# Substitutions in a minibinder against a DUF2511 domain-containing protein

A site that mixes exposed backbone, nonpolar patches and charged side chains asks a binder to cover the nonpolar surface without stranding the polar groups beside it. Such a site, formed mostly by loops and helices on a DUF2511 domain-containing protein from Actinomycetes, was the target of an 89-residue minibinder. All structures and changes in binding described here were computed, not measured.

Target sequence: MLTACGGSGTSHPSTTRPEPLPSPTSTTQRISERNLGYTWPLTVDHGTARCEKDNQALFTSPDGTTYALNDRARDAGYRDIGPLRAKGDDGDPISLGSLLTKTLRLCGVAG

Starting binder sequence: MSLEELTKLVVEKFKNVLEEIKKNPKLEYEYDDNAPFPSFSYKDEDEAFLFFKDDDKYKLEIIDKKRNAVEVPLSDEEVEELIKLIKSL

Co-folded model of the target and the binder:
Amino acid sequence: MLTACGGSGTSHPSTTRPEPLPSPTSTTQRISERNLGYTWPLTVDHGTARCEKDNQALFTSPDGTTYALNDRARDAGYRDIGPLRAKGDDGDPISLGSLLTKTLRLCGVAG
Amino acid sequence: MSLEELTKLVVEKFKNVLEEIKKNPKLEYEYDDNAPFPSFSYKDEDEAFLFFKDDDKYKLEIIDKKRNAVEVPLSDEEVEELIKLIKSL
């Protein structure tokens, strides 16, 4: 008999379930809107999260441009992410928090 | 209201979510205790709850499905309390 595979999800109001984001195996990880769902904060729908030394959180967009996700990365000279930030209903940029949390955990991957 | 009052409301809402997770083991959350700082996330169809450290400050953040967010900084005492509660799950 199979284990019950019930009900962990609404199948979604009108969208597919979020795709799981695997546990990271390096300081870089591909990530997309499908992984973060409504918490996805950018106008592009995918890219590569990366952590550099000193907890510099970075995002590389599909066009190859790398942006800073936090002050440490911006202070290190990386481009500000502002141009890629999506805006919420109130017109303010959507929080980077969900993407940043997933990116910062890459800093702890040691081999 | 003041930032301290807002922080207390956000922390209280976060604690209520942790209590719901305790009552319902089917709810899935993520807690990273070993990556460079502890972090926690939980998301349902309506709201996401985040606890993380960035730029030397721990923060709580709630993001709703309309993508509005509230973010509050945490004192050291609030951080210790929340970590204890998360670990008790």

Every substitution was in the binder, and each mutant was built from the running best and compared with it.

## K43T, K65R and N68L

Binder K43 hydrogen-bonded to the backbone of target L36 and, like K65, rested against target Y38; N68 grazed target D89 and D90. The substitutions were predicted to be harmless, but were not kept. T43 and R65 both still met target Y38, which may have mattered more than the lost bond to L36.

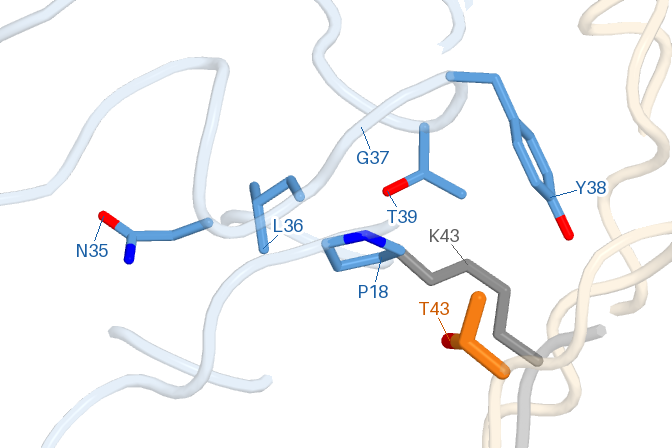
K43T near target L36 and Y38, with the old side chain gray, the new one orange and target residues blue. Throughout, dashed lines are the polar contacts of just the one model drawn; some don't hold up in repeat predictions, and the text doesn't count them.

## A48L and E61Y

Binder A48 made a backbone hydrogen bond to target Y38, and E61 bonded to target S95. The modelled interface deteriorated. L48 lay against target T39 and Y61 against target S95 and G97, but both original bonds vanished, as did those from binder K43, D44 and E47. The added bulk may have pushed the binder off the target loop.

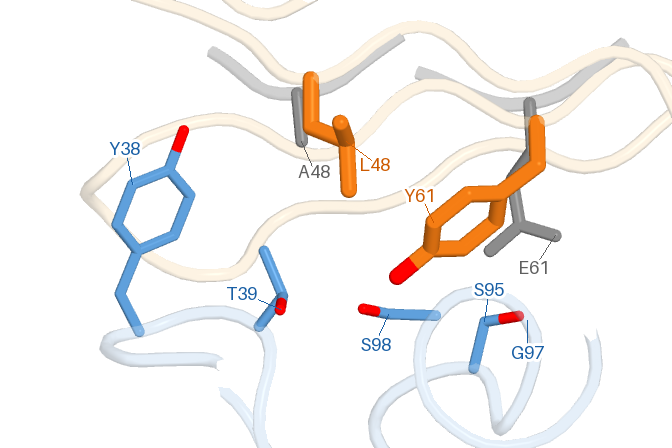
A48L and E61Y with target Y38, T39, S95 and G97.

## N34K and K43M

Binder N34, in a loop, had no steady partner, while K43, on strand 2, touched target L36 and Y38. This mutant was expected to enhance affinity and became the running best. M43 gave up the hydrogen bond but spread across target P18, G37, Y38 and T39, suggesting that a flexible nonpolar chain suited this patch. K34 made no lasting contact, so methionine was the likelier contributor, although it was not tested alone.

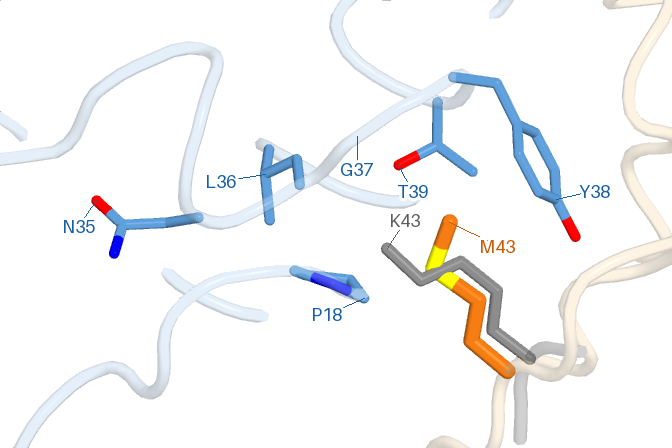
K43M with target P18, G37, Y38 and T39.

## F37Y, D46E and E71S

Binder loop residues F37 and D46 brushed target N55 and Y38, respectively, and E71 had no stable contact. Predicted binding was about the same, and the running best stood. The replacements remained just as peripheral, which probably explained the indifference.

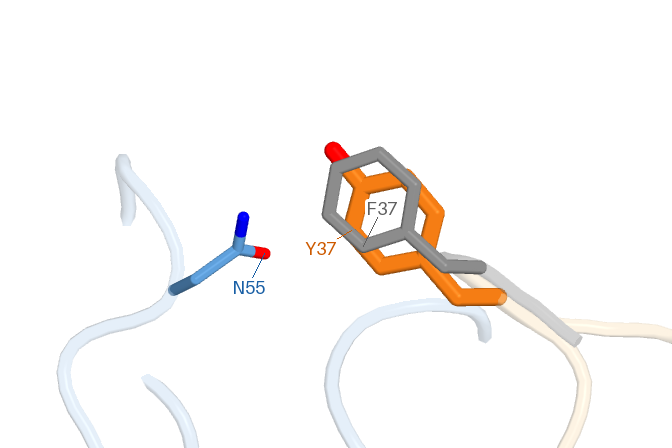
F37Y beside target N55.

## D46E, F52Y and Y58W

Binder D46 grazed target Y38, F52 on strand 3 lightly touched target L100, T101 and L104, and Y58 on strand 4 had no steady partner. The modelled interface improved, and all three substitutions were carried forward. Y52 settled against target L100, and binder D55 gained hydrogen bonds to the backbone of target D71 and R72. E46 stayed marginal and W58 made no lasting contact, so the source of the gain was uncertain.

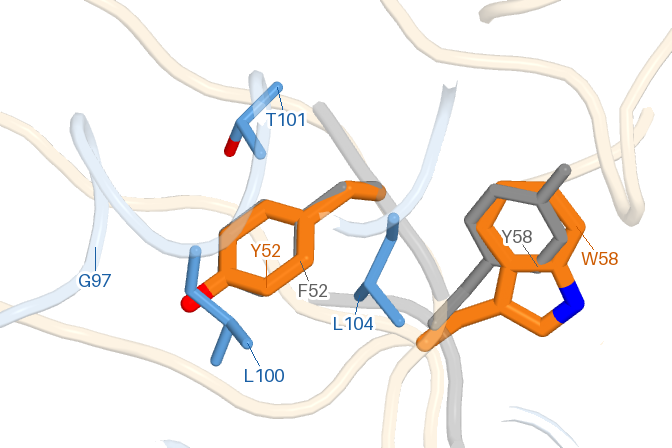
F52Y and Y58W with target L100, T101 and L104.

## F37Y and D44K

Binder F37 skimmed target N55, and loop residue D44 made a backbone hydrogen bond to target Y38. The predicted effect was negative. Both contacts survived, leaving the loss without an obvious structural cause. Since F37Y had been tolerated earlier, the charge reversal was the stronger suspect.

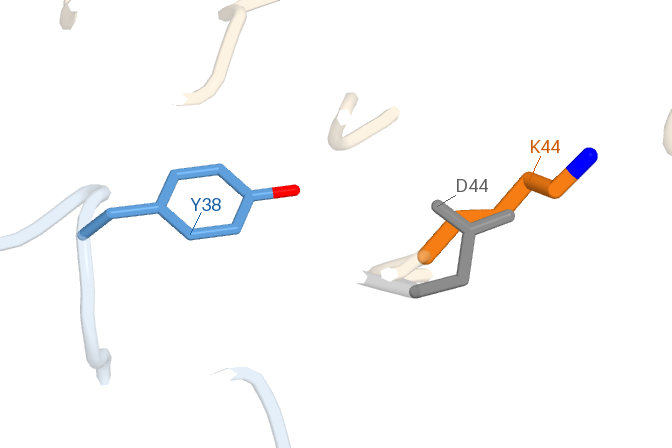
D44K beside target Y38.

## A35G and F37Y

Binder A35 lay at the fringe of target L104, R105 and G108, and F37 at that of target N55. The pair was predicted to be neutral and was not retained. Both positions remained loosely engaged, while binder D32 reached target R105. The alanine methyl group apparently contributed little.

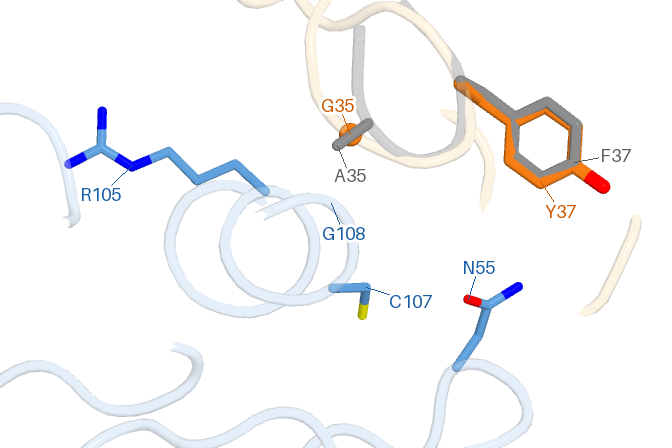
A35G and F37Y with target N55, R105 and G108.

## A35H, M43V and E61Q

Binder A35 brushed the target helix around L104, M43 covered target P18 and G37 through T39, and E61 bonded to target S95. These substitutions were expected to reduce affinity. H35 met target L104 and Q61 kept its bond, but V43 reached only target Y38. The shorter side chain, the lost negative charge at position 61, or both could have been responsible.

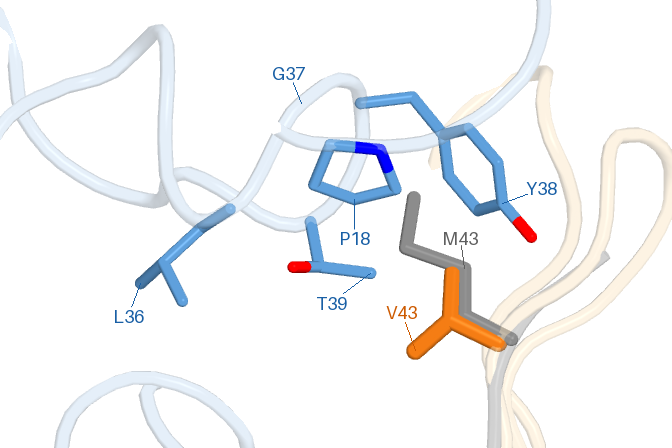
M43V with target P18, G37, Y38 and T39.

## P36L, A48P and D55S

Binder P36 rested on target C107, A48 bonded through its backbone to target Y38, and D55 bonded to the backbone of target D71 and R72. The predicted effect was strongly negative. The binder could not be placed reliably, so its new contacts were unknown. Proline lacks an amide hydrogen and might have disrupted strand 3, though the other substitutions could also have contributed.

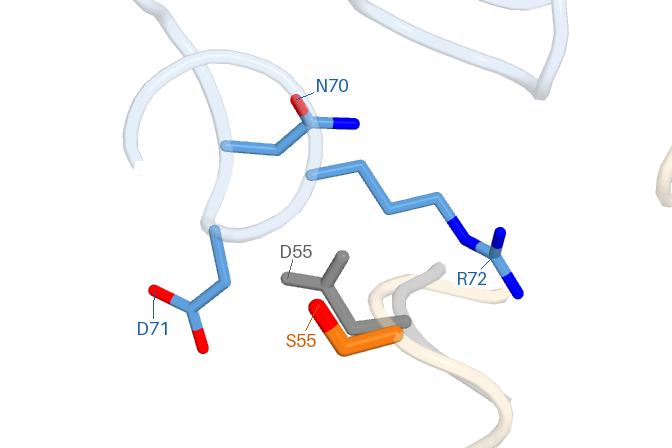
D55S with target N70, D71 and R72.

## P25K, E61D and D64T

Binder P25 had no regular partner; on strand 4, E61 bonded to target S95 and D64 grazed target Y38. Expected affinity hardly moved, and the running best was unchanged. D61 preserved both charge and hydrogen bond, suggesting that a shorter acid sufficed. Binder D54 lost target N70 and L104, perhaps offset by new packing elsewhere.

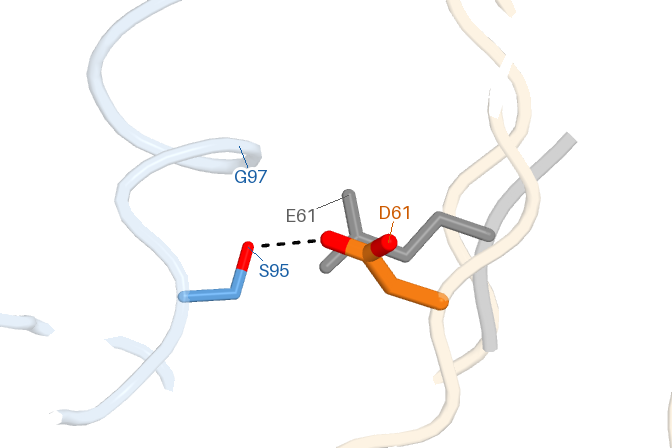
E61D with target S95 and G97.

## E30W, E46M and D56Y

Salt bridges joined binder E30, on strand 1, to target K102 and R105, and loop residue D56 to target R72; E46 brushed target Y38. The combination was predicted to be harmful. The aromatic replacements touched the same partners, Y56 with a hydrogen bond, and M46 stayed marginal. Packing probably could not repay the lost charge pairing.

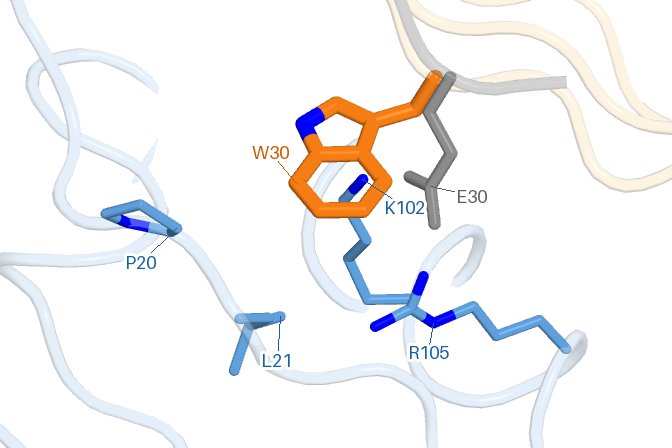
E30W with target K102 and R105.

## F37Y and A69K

Binder F37 and A69, the latter on strand 5, only just reached target N55 and S95, respectively. The predicted effect was negligible, and neither substitution was kept. K69 leaned on target S95 and Y37 also skimmed target R72, while binder D54 lost target N70 and L104. Gains and losses may have cancelled.

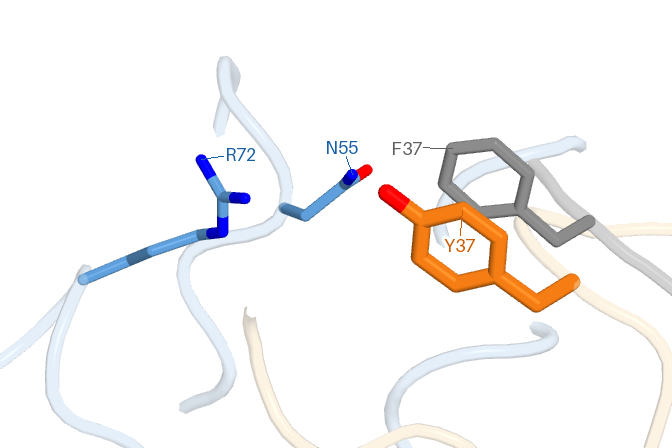
F37Y with target N55 and R72.

## E45D, E61R and K65Q

Binder E45 grazed target S14, R17 and Y38, E61 bonded to target S95, and K65 lay against target Y38. The modelled interface deteriorated sharply. R61 still bonded to target S95, and D45 and Q65 stayed by target Y38, but binder R67 lost its bond to the backbone of target W40. A larger, oppositely charged residue at position 61 was a plausible cause.

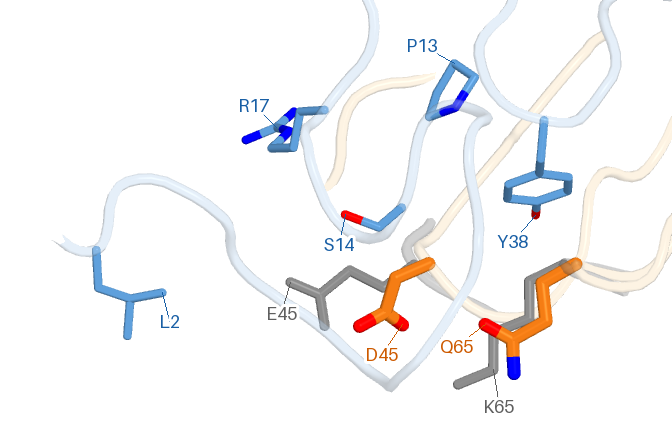
E45D and K65Q with target S14, R17 and Y38.

## E46N and Y52F

Binder E46 lightly touched target Y38, and Y52 sat against target L100. The changes were predicted to be harmless but were not adopted. N46 and F52 kept those contacts, so the tyrosine hydroxyl seemed dispensable. This hinted that Y58W had contributed to the earlier gain, perhaps through the binder's own fold.

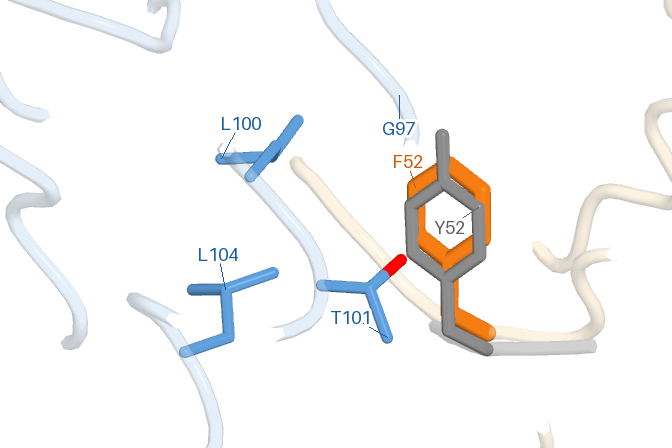
Y52F with target G97, L100, T101 and L104.

## M43H, L50H and E61Q

Binder M43 spanned target P18 and G37 through T39, L50 on strand 3 covered target G97 and S98, and E61 bonded to target S95. This mutant was expected to reduce affinity greatly. H43 retained only target P18, and binder R67 lost its bond to target W40. Although H50 bonded to target S98 and Q61 to target S95, the polar rings probably replaced nonpolar packing poorly, and losing the acid may have added to the cost.

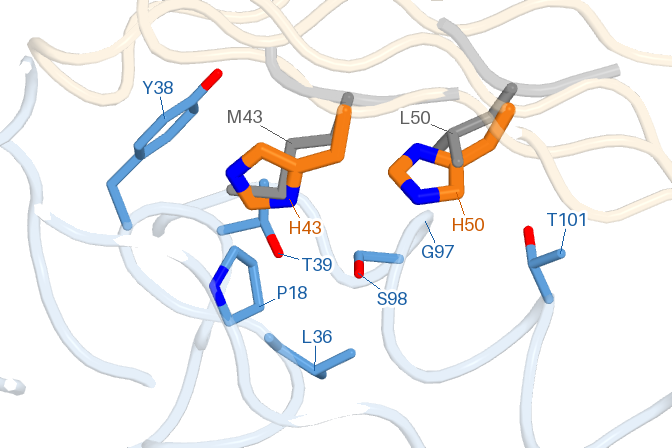
M43H and L50H with target P18, Y38, G97 and S98.

## E45Y, E46N and E61K

Binder E45 skimmed target S14, R17 and Y38, E46 brushed target Y38, and E61 bonded to target S95. The set was predicted to be very harmful. Y45 and N46 remained peripheral and K61 kept the bond, so the contacts explained little. Removing three acids, with a charge reversal at position 61, suggested an electrostatic penalty.

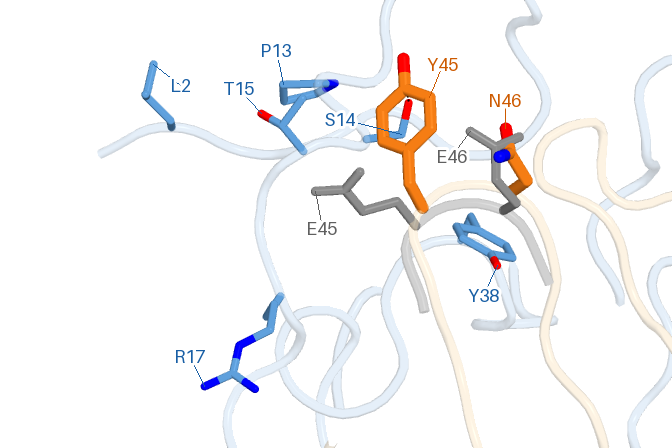
E45Y and E46N with target S14, R17 and Y38.

## The resulting design

The overall best carried N34K, K43M, D46E, F52Y and Y58W. It was predicted to be far better than the start, and its interface was modelled with confidence.

Final binder sequence: MSLEELTKLVVEKFKNVLEEIKKNPKLEYEYDDKAPFPSFSYMDEEEAFLFYKDDDKWKLEIIDKKRNAVEVPLSDEEVEELIKLIKSL

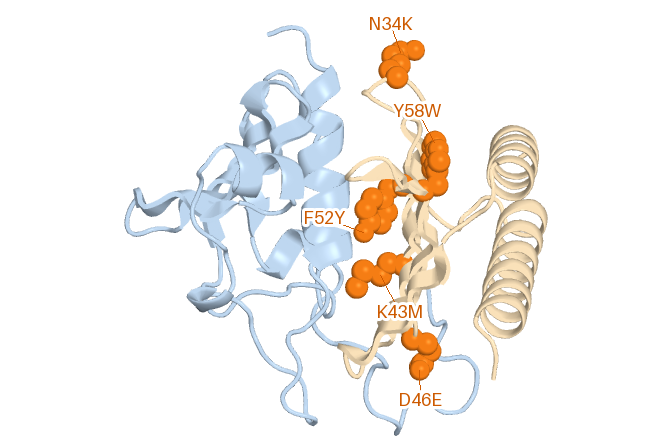
The final complex, with the target pale blue, the binder pale orange and side chains that differ from the start as orange spheres.

## What this target wants from a binder

The predictions favored a close hold on the target loop around Y38: a long, flexible nonpolar side chain at binder position 43, backbone hydrogen bonds from positions 44, 47 and 48, packing from I63 and K65, and R67 bonding to the target backbone. Along the target helix from G97 to L100, they favored leucine at binder position 50 and either tyrosine or phenylalanine at 52.

Acids were preferred at binder position 30, facing target K102 and R105, and at 56, facing target R72, with binder D54 and D55 supplying nearby hydrogen bonds. Binder position 61 accepted glutamate or aspartate, whereas every mutant without an acid there fared worse, even when the bond to target S95 survived.

The predictions argued against removing those acids, and against lysine at binder position 44, valine or histidine in place of M43, leucine or proline at 48, and histidine at 50. Because substitutions always came in groups, each of these preferences remained an inference.